User: The target is bacterial ATP synthase subunit delta: MSDLVRGYAQALFQVAKAEGALGQVEDELFRFARILENESRLREALTDLELPPEHRAAMVTELLGDKASPHTINVIAFLVQQGRARELPKIIDSLVQLAAEERNKAIAEVRSAVPLDEERRRKLADAIERATGKHVEIKVLVDPTVIGGLLVRVGDQVFDGTVRRRLELAKEHIGRADNG

The starting minibinder is: MDELEEFLEDLDEDEIEEIEELIEEFIQVFLRVAIAFGGNYTKEEVRKIAKSSPFFPYFKRIIRR

A model of the two together, with the target as the first chain:
């Protein structure tokens, strides 16, 4: 991890922590980082240094509008104004990792074809913990194009639709045990 | 919006087609952002935002470079 990425991540982590907005900001930053990685036109626009920094920042504000917290928008707009849109996904990944480490948890990155409510998020986290032996916290991106409906990454491990199937089987096993 | 409309009047047919393609690409970006952040938006709502957005300077750069 470069000194630039680490420096931004540490500073932004401390700011978000001091503002008491760390959890929501982490989730929203994670989602934006994944979008930016997969949206080449957006990345081109935000990294175009021929545009004035304030115009690039205004693109962020317009794109996220009322969909993200002001803290999240301010972090992203700041990084774009500093000319760091290219490094933004790495900076965010480092920030999210720092926050998880402070809580003694590993990050489970989840792409889900449908939104996950709190109950399903909790059950998914439990299933991932059983499969990996790690205490995890889930960061979810809703992506309707995900084949098999679900993709999970924990460190270097990747789980696809079979993780969802194992979760379903675990639910059936628990119900059968209750029966008897 | 008025500035975008004036700019569009100055374009030839090929340039108009190119900027419409760019706008359509960004409409898809806006929709994916809305889904990722839990919003529900119609294509028309997103199109209105994209056409009035600060993305206009970027569109101008792409088609007139």
């Amino acid at each position: 991890m470069s000194d630039l990425v680490r420096g931004y991540a540490q500073a932004l982590f401390q700011v978000a922590k001091a503002e008491g907005a760390l959890g929501q900001v982490e989730d929203e930053l994670f989602r934006f980082a994944r979008i930016l990685e997969n949206e080449s036109r957006l990345r081109e626009a935000l990294t175009d240094l021929e545009l004035p920094p304030e115009h690039r920042a205004a693109m962020v504000t317009e794109l996220l509008g009322d969909k993200a917290s002001p803290h999240t928008i301010n972090v992203i707009a700041f990084l774009v104004q500093q000319g760091r849109a290219r490094e933004l996904p790495k900076i965010i990944d480092s920030l999210v990792q720092l926050a998880a480490e402070e809580r003694n948890k590993a990050i489970a990155e989840v792409r889900s074809a449908v939104p996950l409510d709190e109950e399903r998020r909790r059950k998914l986290a439990d299933a991932i913990e059983r499969a990996t032996g790690k205490h995890v916290e889930i960061k979810v991106l809703v992506d309707p194009t995900v084949i098999g409906g679900l993709l999970v990454r924990v460190g270097d491990q990747v789980f696809d639709g079979t993780v969802r199937r194992r979760l379903e089987l675990a639910k059936e096993h628990i119900g059968r045990a209750d029966n008897g | 919006m008025d500035e975008l409309e004036e700019f569009l009047e100055d374009l030839d047919e090929d340039e108009i087609e190119e900027i419409e393609e760019l706008i359509e690409e960004f409409i898809q970006v806006f929709l994916r952002v809305a889904i990722a952040f839990g919003g529900n938006y119609t294509k028309e709502e997103v199109r209105k935002i994209a056409k009035s957005s600060p993305f206009f300077p970027y569109f101008k750069r792409i088609i007139r470079r």

Where do they meet?

Reply: Mostly along the target's helices. The binder's first helix lays hydrophobic side chains against target Ile35, Leu42 and Leu63, while binder Glu25 and Arg32 form salt bridges with target Arg41 and Glu39. Its third helix covers target Leu51, Ala58 and Met59. All structures and binding changes here are computed predictions, not experimental observations.

User: The first design swaps binder Ile35, which touches target Val142 and Pro144, and binder Pro54, which rests on target Ala58, Met59 and Glu62. Does binding survive p.Ile35Pro with p.Pro54Ser intact?

Reply: No, it is predicted to weaken, so the starting design remains the incumbent, the best so far. No reliable bound arrangement emerges. Proline may disrupt the first helix, but this design alone cannot separate the swaps.

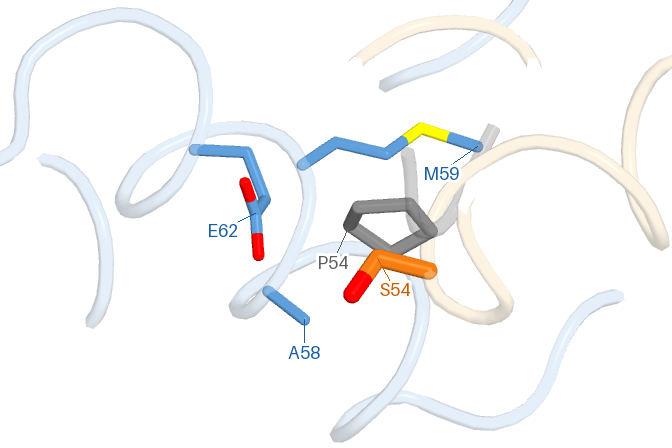
The p.Pro54Ser swap beside target Ala58, Met59 and Glu62, with the old side chain gray, the new one orange and target residues blue. The close-ups each come from a single predicted structure, whose polar contacts are dashed; the discussion ignores those that don't recur across predictions.

User: Does binding get worse or better with p.Pro54Ser alone, at that same patch?

Reply: Better, most likely, and this becomes the incumbent. Serine keeps proline's neighbors and adds a hydrogen bond to target Glu62, which may explain the gain. That points to p.Ile35Pro as the earlier liability.

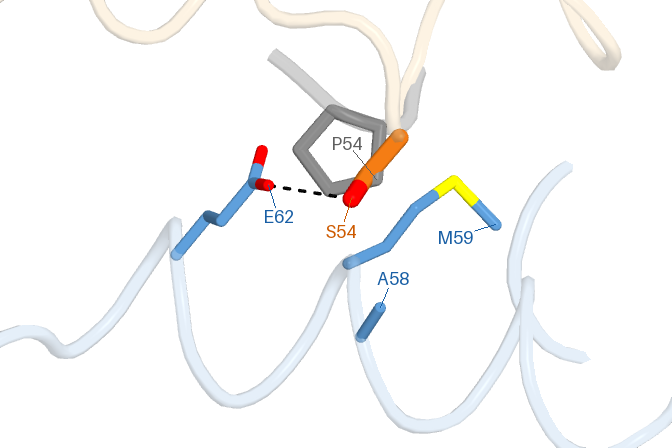
The p.Pro54Ser swap beside target Ala58, Met59 and Glu62.

User: Binder Leu22 grazes target Arg41, while binder Tyr41, in a loop, lies against target Lys67 and hydrogen-bonds to the backbone of target Leu63. Is p.Leu22Ser with p.Tyr41Met predicted to bind more strongly?

Reply: No, it appears to bind far more weakly, and neither swap is kept. Serine still grazes Arg41, and methionine retains Lys67 but loses the backbone bond. That loss could matter, as could serine destabilizing the first helix; neither swap is isolated.

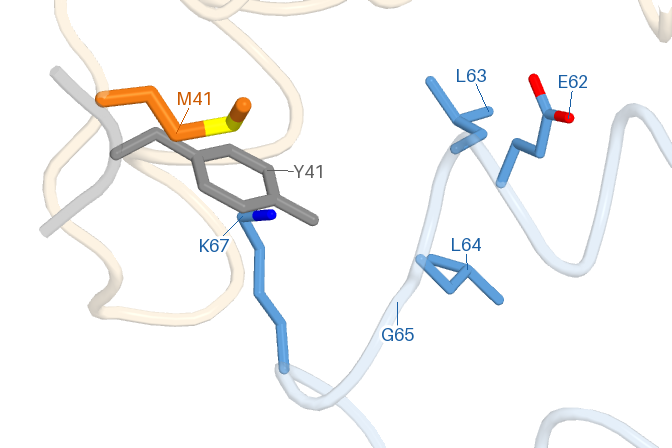
The p.Tyr41Met swap near target Leu63 and Lys67.

User: Binder Tyr58, in the third helix, contacts target Glu44, Ala45 and Leu51. Tell me whether p.Tyr58Asn affects binding.

Reply: It seems to: predicted binding weakens sharply, so tyrosine stays. Asparagine touches target Leu51 and Met59 but gives up Glu44 and Ala45. A small polar amide probably cannot cover this partly hydrophobic surface as an aromatic ring does.

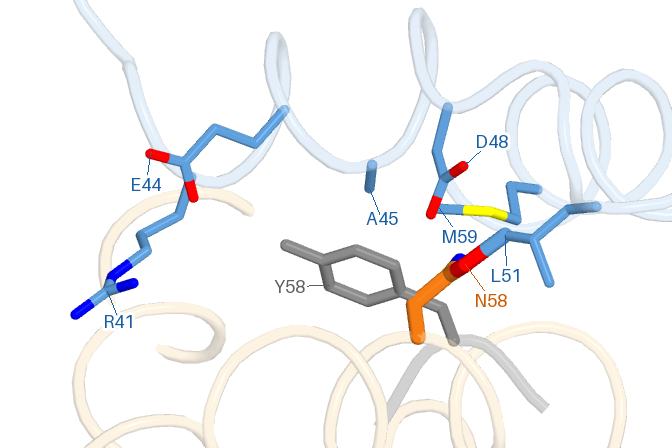
The p.Tyr58Asn swap among target Glu44, Ala45, Leu51 and Met59.

User: Next door, binder Pro57 only brushes target Leu51 and His55. True or false: p.Pro57Lys would boost affinity.

Reply: True, predicted affinity goes up, and the swap joins the incumbent. Lysine itself hardly reaches target His55, but the backbone of binder Ser54 gains a hydrogen bond to that residue. Removing proline may let the third helix settle more favorably, despite some lost packing nearby.

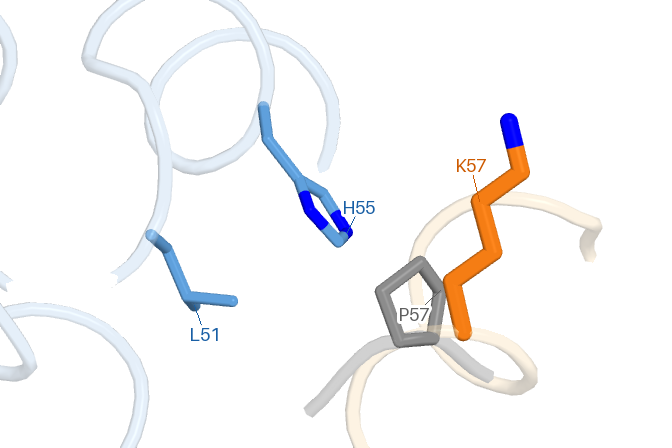
The p.Pro57Lys swap near target Leu51 and His55.

User: In the same helix, binder Phe55 sits against target Met59. What's the likely effect of p.Phe55Ile?

Reply: Likely a large loss in binding, so the incumbent stands. Isoleucine still meets Met59, but binder Ser54 loses that contact, and binder Phe37 loses target Phe32 and Ile35. A shorter, branched side chain may change how the whole binder seats.

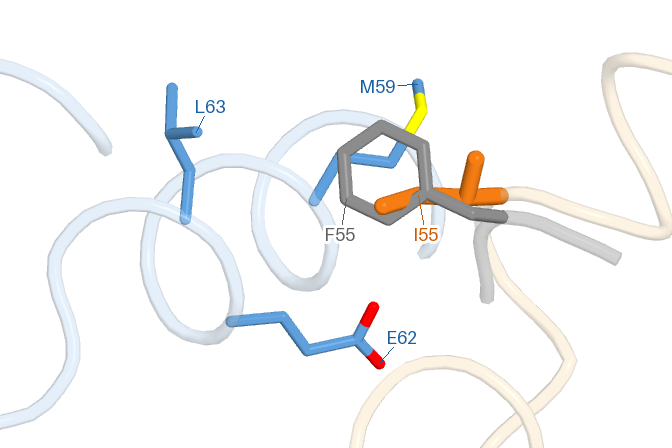
The p.Phe55Ile swap beside target Met59, Glu62 and Leu63.

User: Binder Leu4, in a loop near the amino terminus, has no lasting target contact. Does binding survive p.Leu4Lys intact?

Reply: Yes, and it is predicted to improve, making this the incumbent. Lysine has no steady contact either. Elsewhere, binder Ser52 and Ser54 gain hydrogen bonds to target Glu62, and binder Arg61 trades a salt bridge with target Asp48 for a bond to the backbone of target Glu50. The contacts don't explain how this distant swap helps.

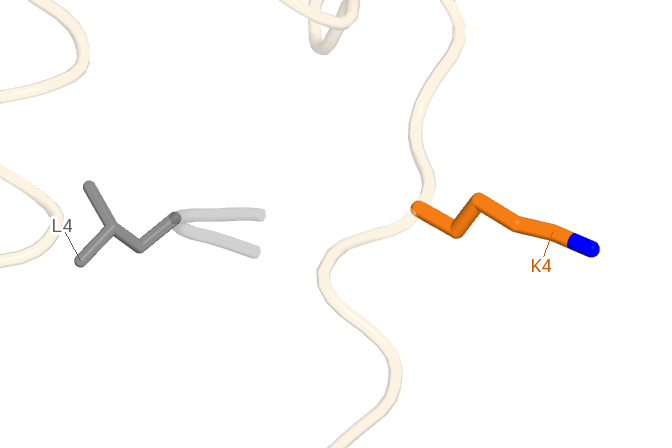
The p.Leu4Lys swap, with the old binder overlaid on the new pose and no target residue close enough to draw.

User: Binder Tyr41 now simply leans on target Lys67. Can you tell me whether binding gets worse or better with p.Tyr41Arg?

Reply: Most likely neither, so tyrosine stays. Arginine hydrogen-bonds to the backbone of target Leu63 and forms a salt bridge with target Asp66, but also lies against positively charged Lys67. Attraction and repulsion may roughly cancel.

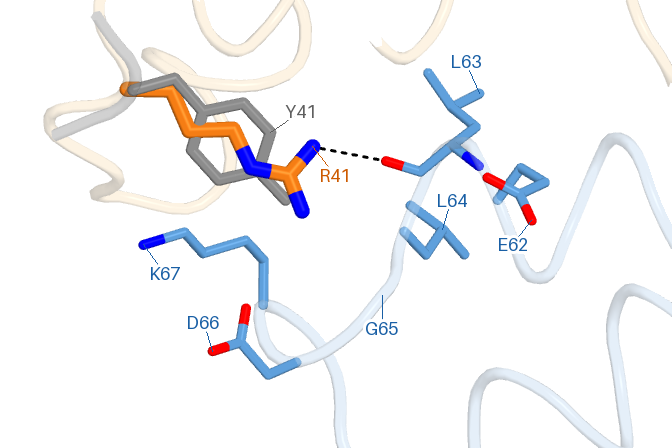
The p.Tyr41Arg swap near target Leu63, Asp66 and Lys67.

User: Binder Arg61, in the third helix, touches target Leu51 besides bonding to the Glu50 backbone. Is p.Arg61Lys predicted to bind more strongly?

Reply: No, it appears comparable, and the incumbent holds. Lysine loses the hydrogen bond and only skims target Leu51, Pro52 and His55, suggesting that arginine's contacts here contribute little overall.

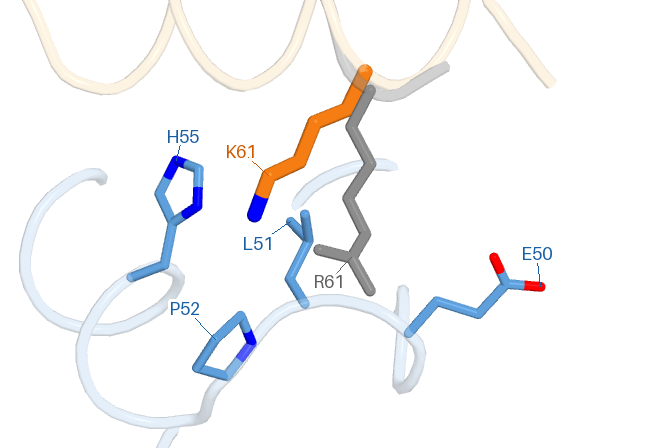
The p.Arg61Lys swap near target Glu50, Leu51, Pro52 and His55.

User: Binder Ser54 touches target Ala58 and Met59, hydrogen-bonds to target Glu62 and, through its backbone, bonds to target His55. Tell me whether p.Ser54Asp affects binding.

Reply: It seems to: modelled binding weakens greatly, and the swap is dropped. Aspartate contacts Ala58 and Glu62 but makes neither hydrogen bond. It puts a negative charge beside Glu62, so repulsion is a likely cause.

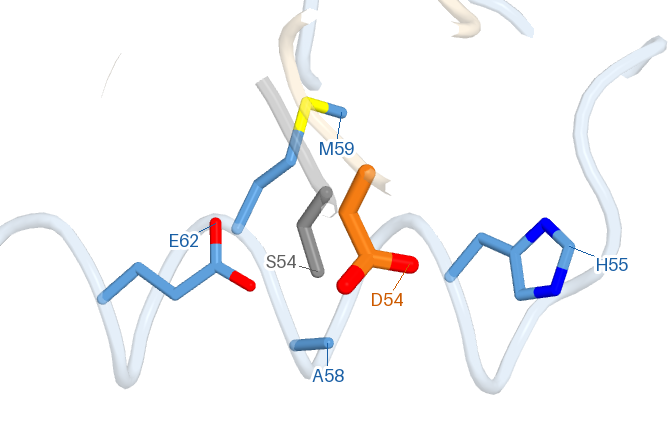
The p.Ser54Asp swap beside target His55, Ala58, Met59 and Glu62.

User: True or false: p.Ser54Leu, replacing that same serine, would boost affinity.

Reply: False; predicted affinity goes down, and serine stays. Leucine keeps the backbone bond and touches target His55, Ala58 and Glu62, but its side chain cannot hydrogen-bond. Binder Phe55 also loses target Leu63. Taken with proline and aspartate, this suggests the position suits something small, polar and uncharged.

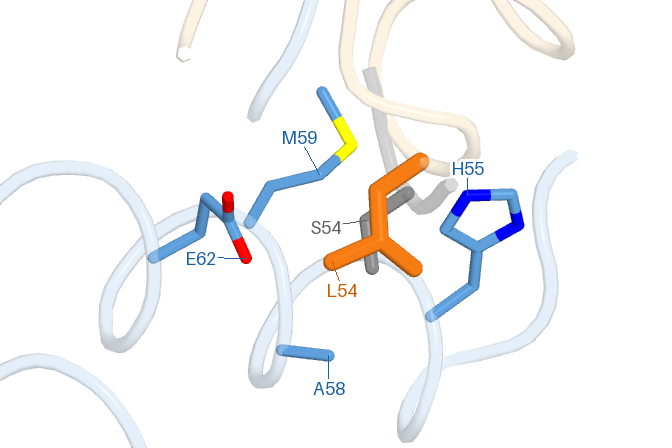
The p.Ser54Leu swap beside target His55, Ala58, Met59 and Glu62.

User: Binder Phe30, in the first helix, presses against target Leu63. What's the likely effect of p.Phe30Tyr?

Reply: Likely a loss in binding, leaving the incumbent unchanged. Tyrosine still meets Leu63, so the contacts offer no explanation. One possibility is the cost of burying a hydroxyl in a hydrophobic spot without a hydrogen-bond partner.

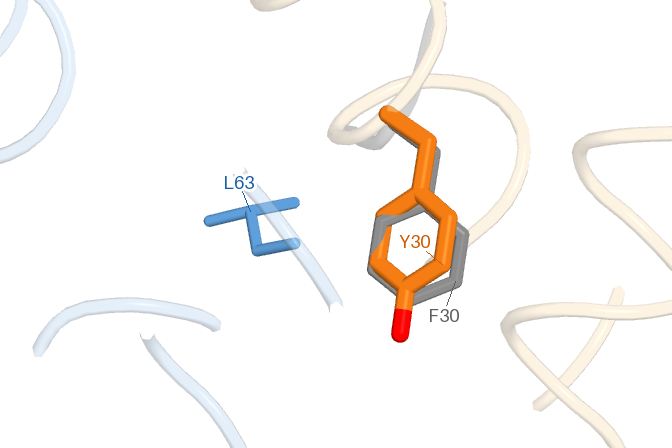
The p.Phe30Tyr swap beside target Leu63.

User: Binder Glu25, also in the first helix, forms a salt bridge with target Arg41. Does binding survive p.Glu25Tyr intact?

Reply: No, it is expected to weaken, so glutamate stays. Tyrosine lies against Arg41 and hydrogen-bonds to target Glu39 and the backbones of target Ser40 and Arg41. These bonds apparently fail to repay the lost charge pair and some lost packing farther along the helix.

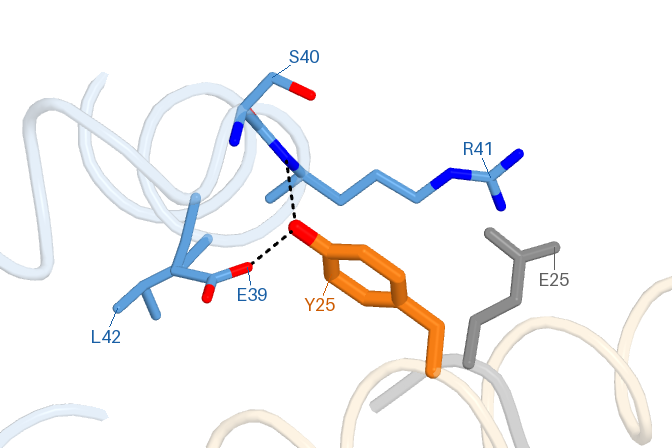
The p.Glu25Tyr swap near target Glu39, Ser40 and Arg41.

User: At that helix's end, binder Phe37 nestles among target Glu28, Arg31, Phe32, Leu64 and Ala68. Does binding get worse or better with p.Phe37Met?

Reply: Most likely neither, and the incumbent remains. Methionine keeps target Glu28, Arg31 and Phe32, exchanges Leu64 and Ala68 for target Ile35, and bonds to Arg31 through its own backbone. A flexible hydrophobic chain seems able to substitute for the ring.

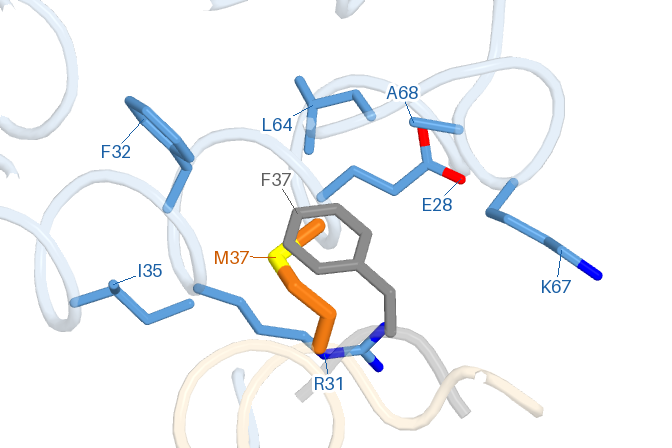
The p.Phe37Met swap among target Glu28, Arg31, Phe32, Ile35, Leu64 and Ala68.

User: Back to binder Arg61, against target Glu50 and Leu51. Is p.Arg61Ser predicted to bind more strongly?

Reply: No, it appears comparable, so arginine is retained. Serine makes only glancing contact with Leu51. Since both length and charge can go without evident cost, this position is probably peripheral.

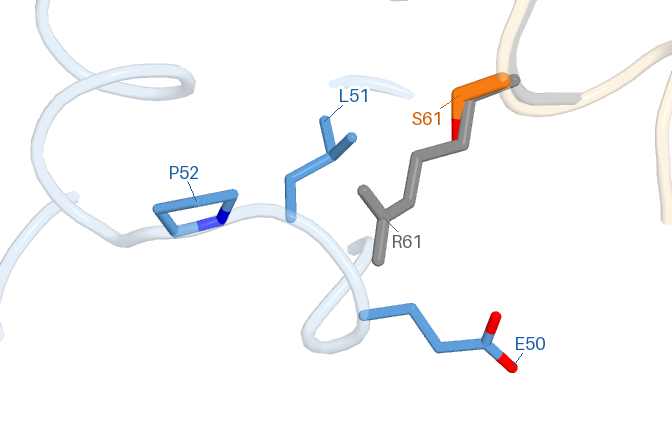
The p.Arg61Ser swap near target Glu50, Leu51 and Pro52.

User: Binder Phe55 now contacts both target Met59 and Leu63. Tell me whether p.Phe55Val affects binding.

Reply: It seems to: computed binding falls steeply, and phenylalanine stays. Valine keeps Met59 but no longer reaches Leu63. Like isoleucine, it branches close to the backbone and probably cannot fill the space the ring occupies.

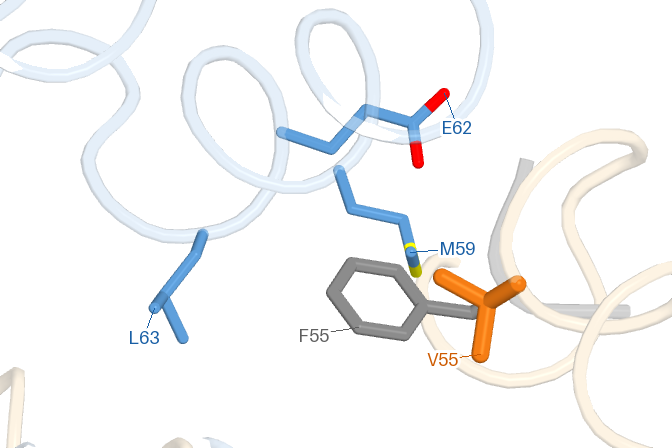
The p.Phe55Val swap beside target Met59, Glu62 and Leu63.

User: Binder Val33, in the first helix, touches target Ile35 and Leu63, while binder Tyr58 now covers target Ala45, Leu51 and Met59. True or false: p.Val33Ala with p.Tyr58Phe would boost affinity.

Reply: True, predicted affinity goes up, and both swaps enter the incumbent. Alanine keeps only target Ile35, while phenylalanine retains tyrosine's partners and adds target Glu44 and Asp48. Binder Ala36 also reaches target Leu141, and the backbones of binder Phe37 and Asn40 bond to target Arg31 and Lys67, respectively. Trimming the side chains may allow a closer fit, though neither swap can be credited alone.

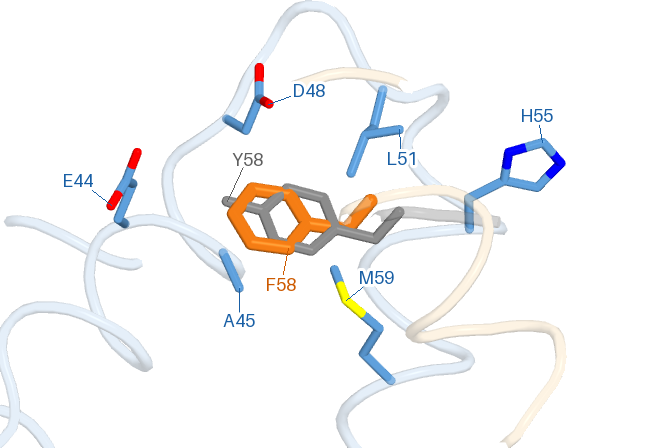
The p.Tyr58Phe swap among target Glu44, Ala45, Asp48, Leu51 and Met59.

User: Binder Phe30 still rests on target Leu63. What's the likely effect of p.Phe30Trp?

Reply: Likely a loss in binding, so it is not kept. Tryptophan maintains that contact, but binder Glu25 and Phe26 lose their packing against target Arg41. The larger ring may nudge the helix aside; with the tyrosine result, it suggests little room beyond phenylalanine.

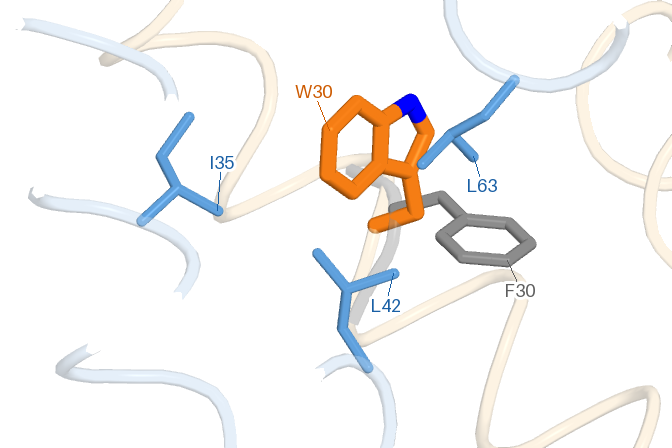
The p.Phe30Trp swap near target Ile35, Leu42 and Leu63.

User: Which design is best overall?

Reply: The incumbent carrying p.Leu4Lys, p.Val33Ala, p.Pro54Ser, p.Pro57Lys and p.Tyr58Phe. It is predicted to bind far better than the start, with a confidently modelled interface.

Its sequence is: MDEKEEFLEDLDEDEIEEIEELIEEFIQVFLRAAIAFGGNYTKEEVRKIAKSSSFFKFFKRIIRR

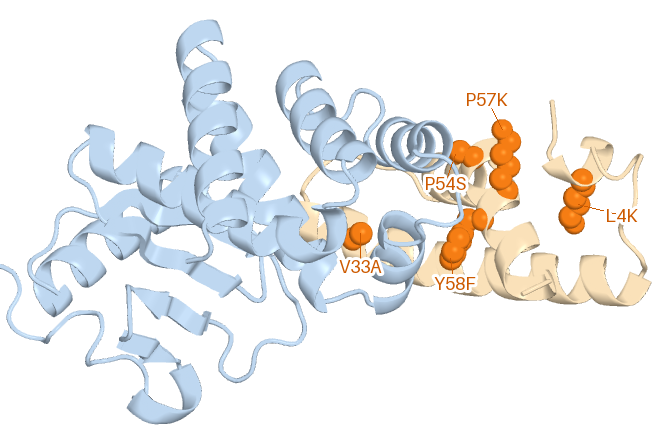
The whole final complex, with the target pale blue, the binder pale orange and side chains that differ from the start as orange spheres.

User: What does this target want from a binder?

Reply: The predictions favor well-fitted aromatic rings on its hydrophobic surface: binder Phe30 on target Leu63, binder Phe55 on target Met59, and a ring at position 58 over target Ala45 and Leu51. Phenylalanine there does well together with alanine at 33. Around that core, they favor glutamate at 25 opposite target Arg41, and small, neutral serine at 54 near target Glu62. Lysine is preferred at 4 and 57, probably for indirect reasons.

Other binder positions look more forgiving: 37 accepts phenylalanine or methionine, 41 tyrosine or arginine, and 61 arginine, lysine or serine.

The predictions argue against proline at binder position 35, a negative charge or bulk at 54, smaller branched side chains at 55, a small polar residue at 58, larger rings at 30, and trading the salt bridge at 25 for neutral hydrogen bonds.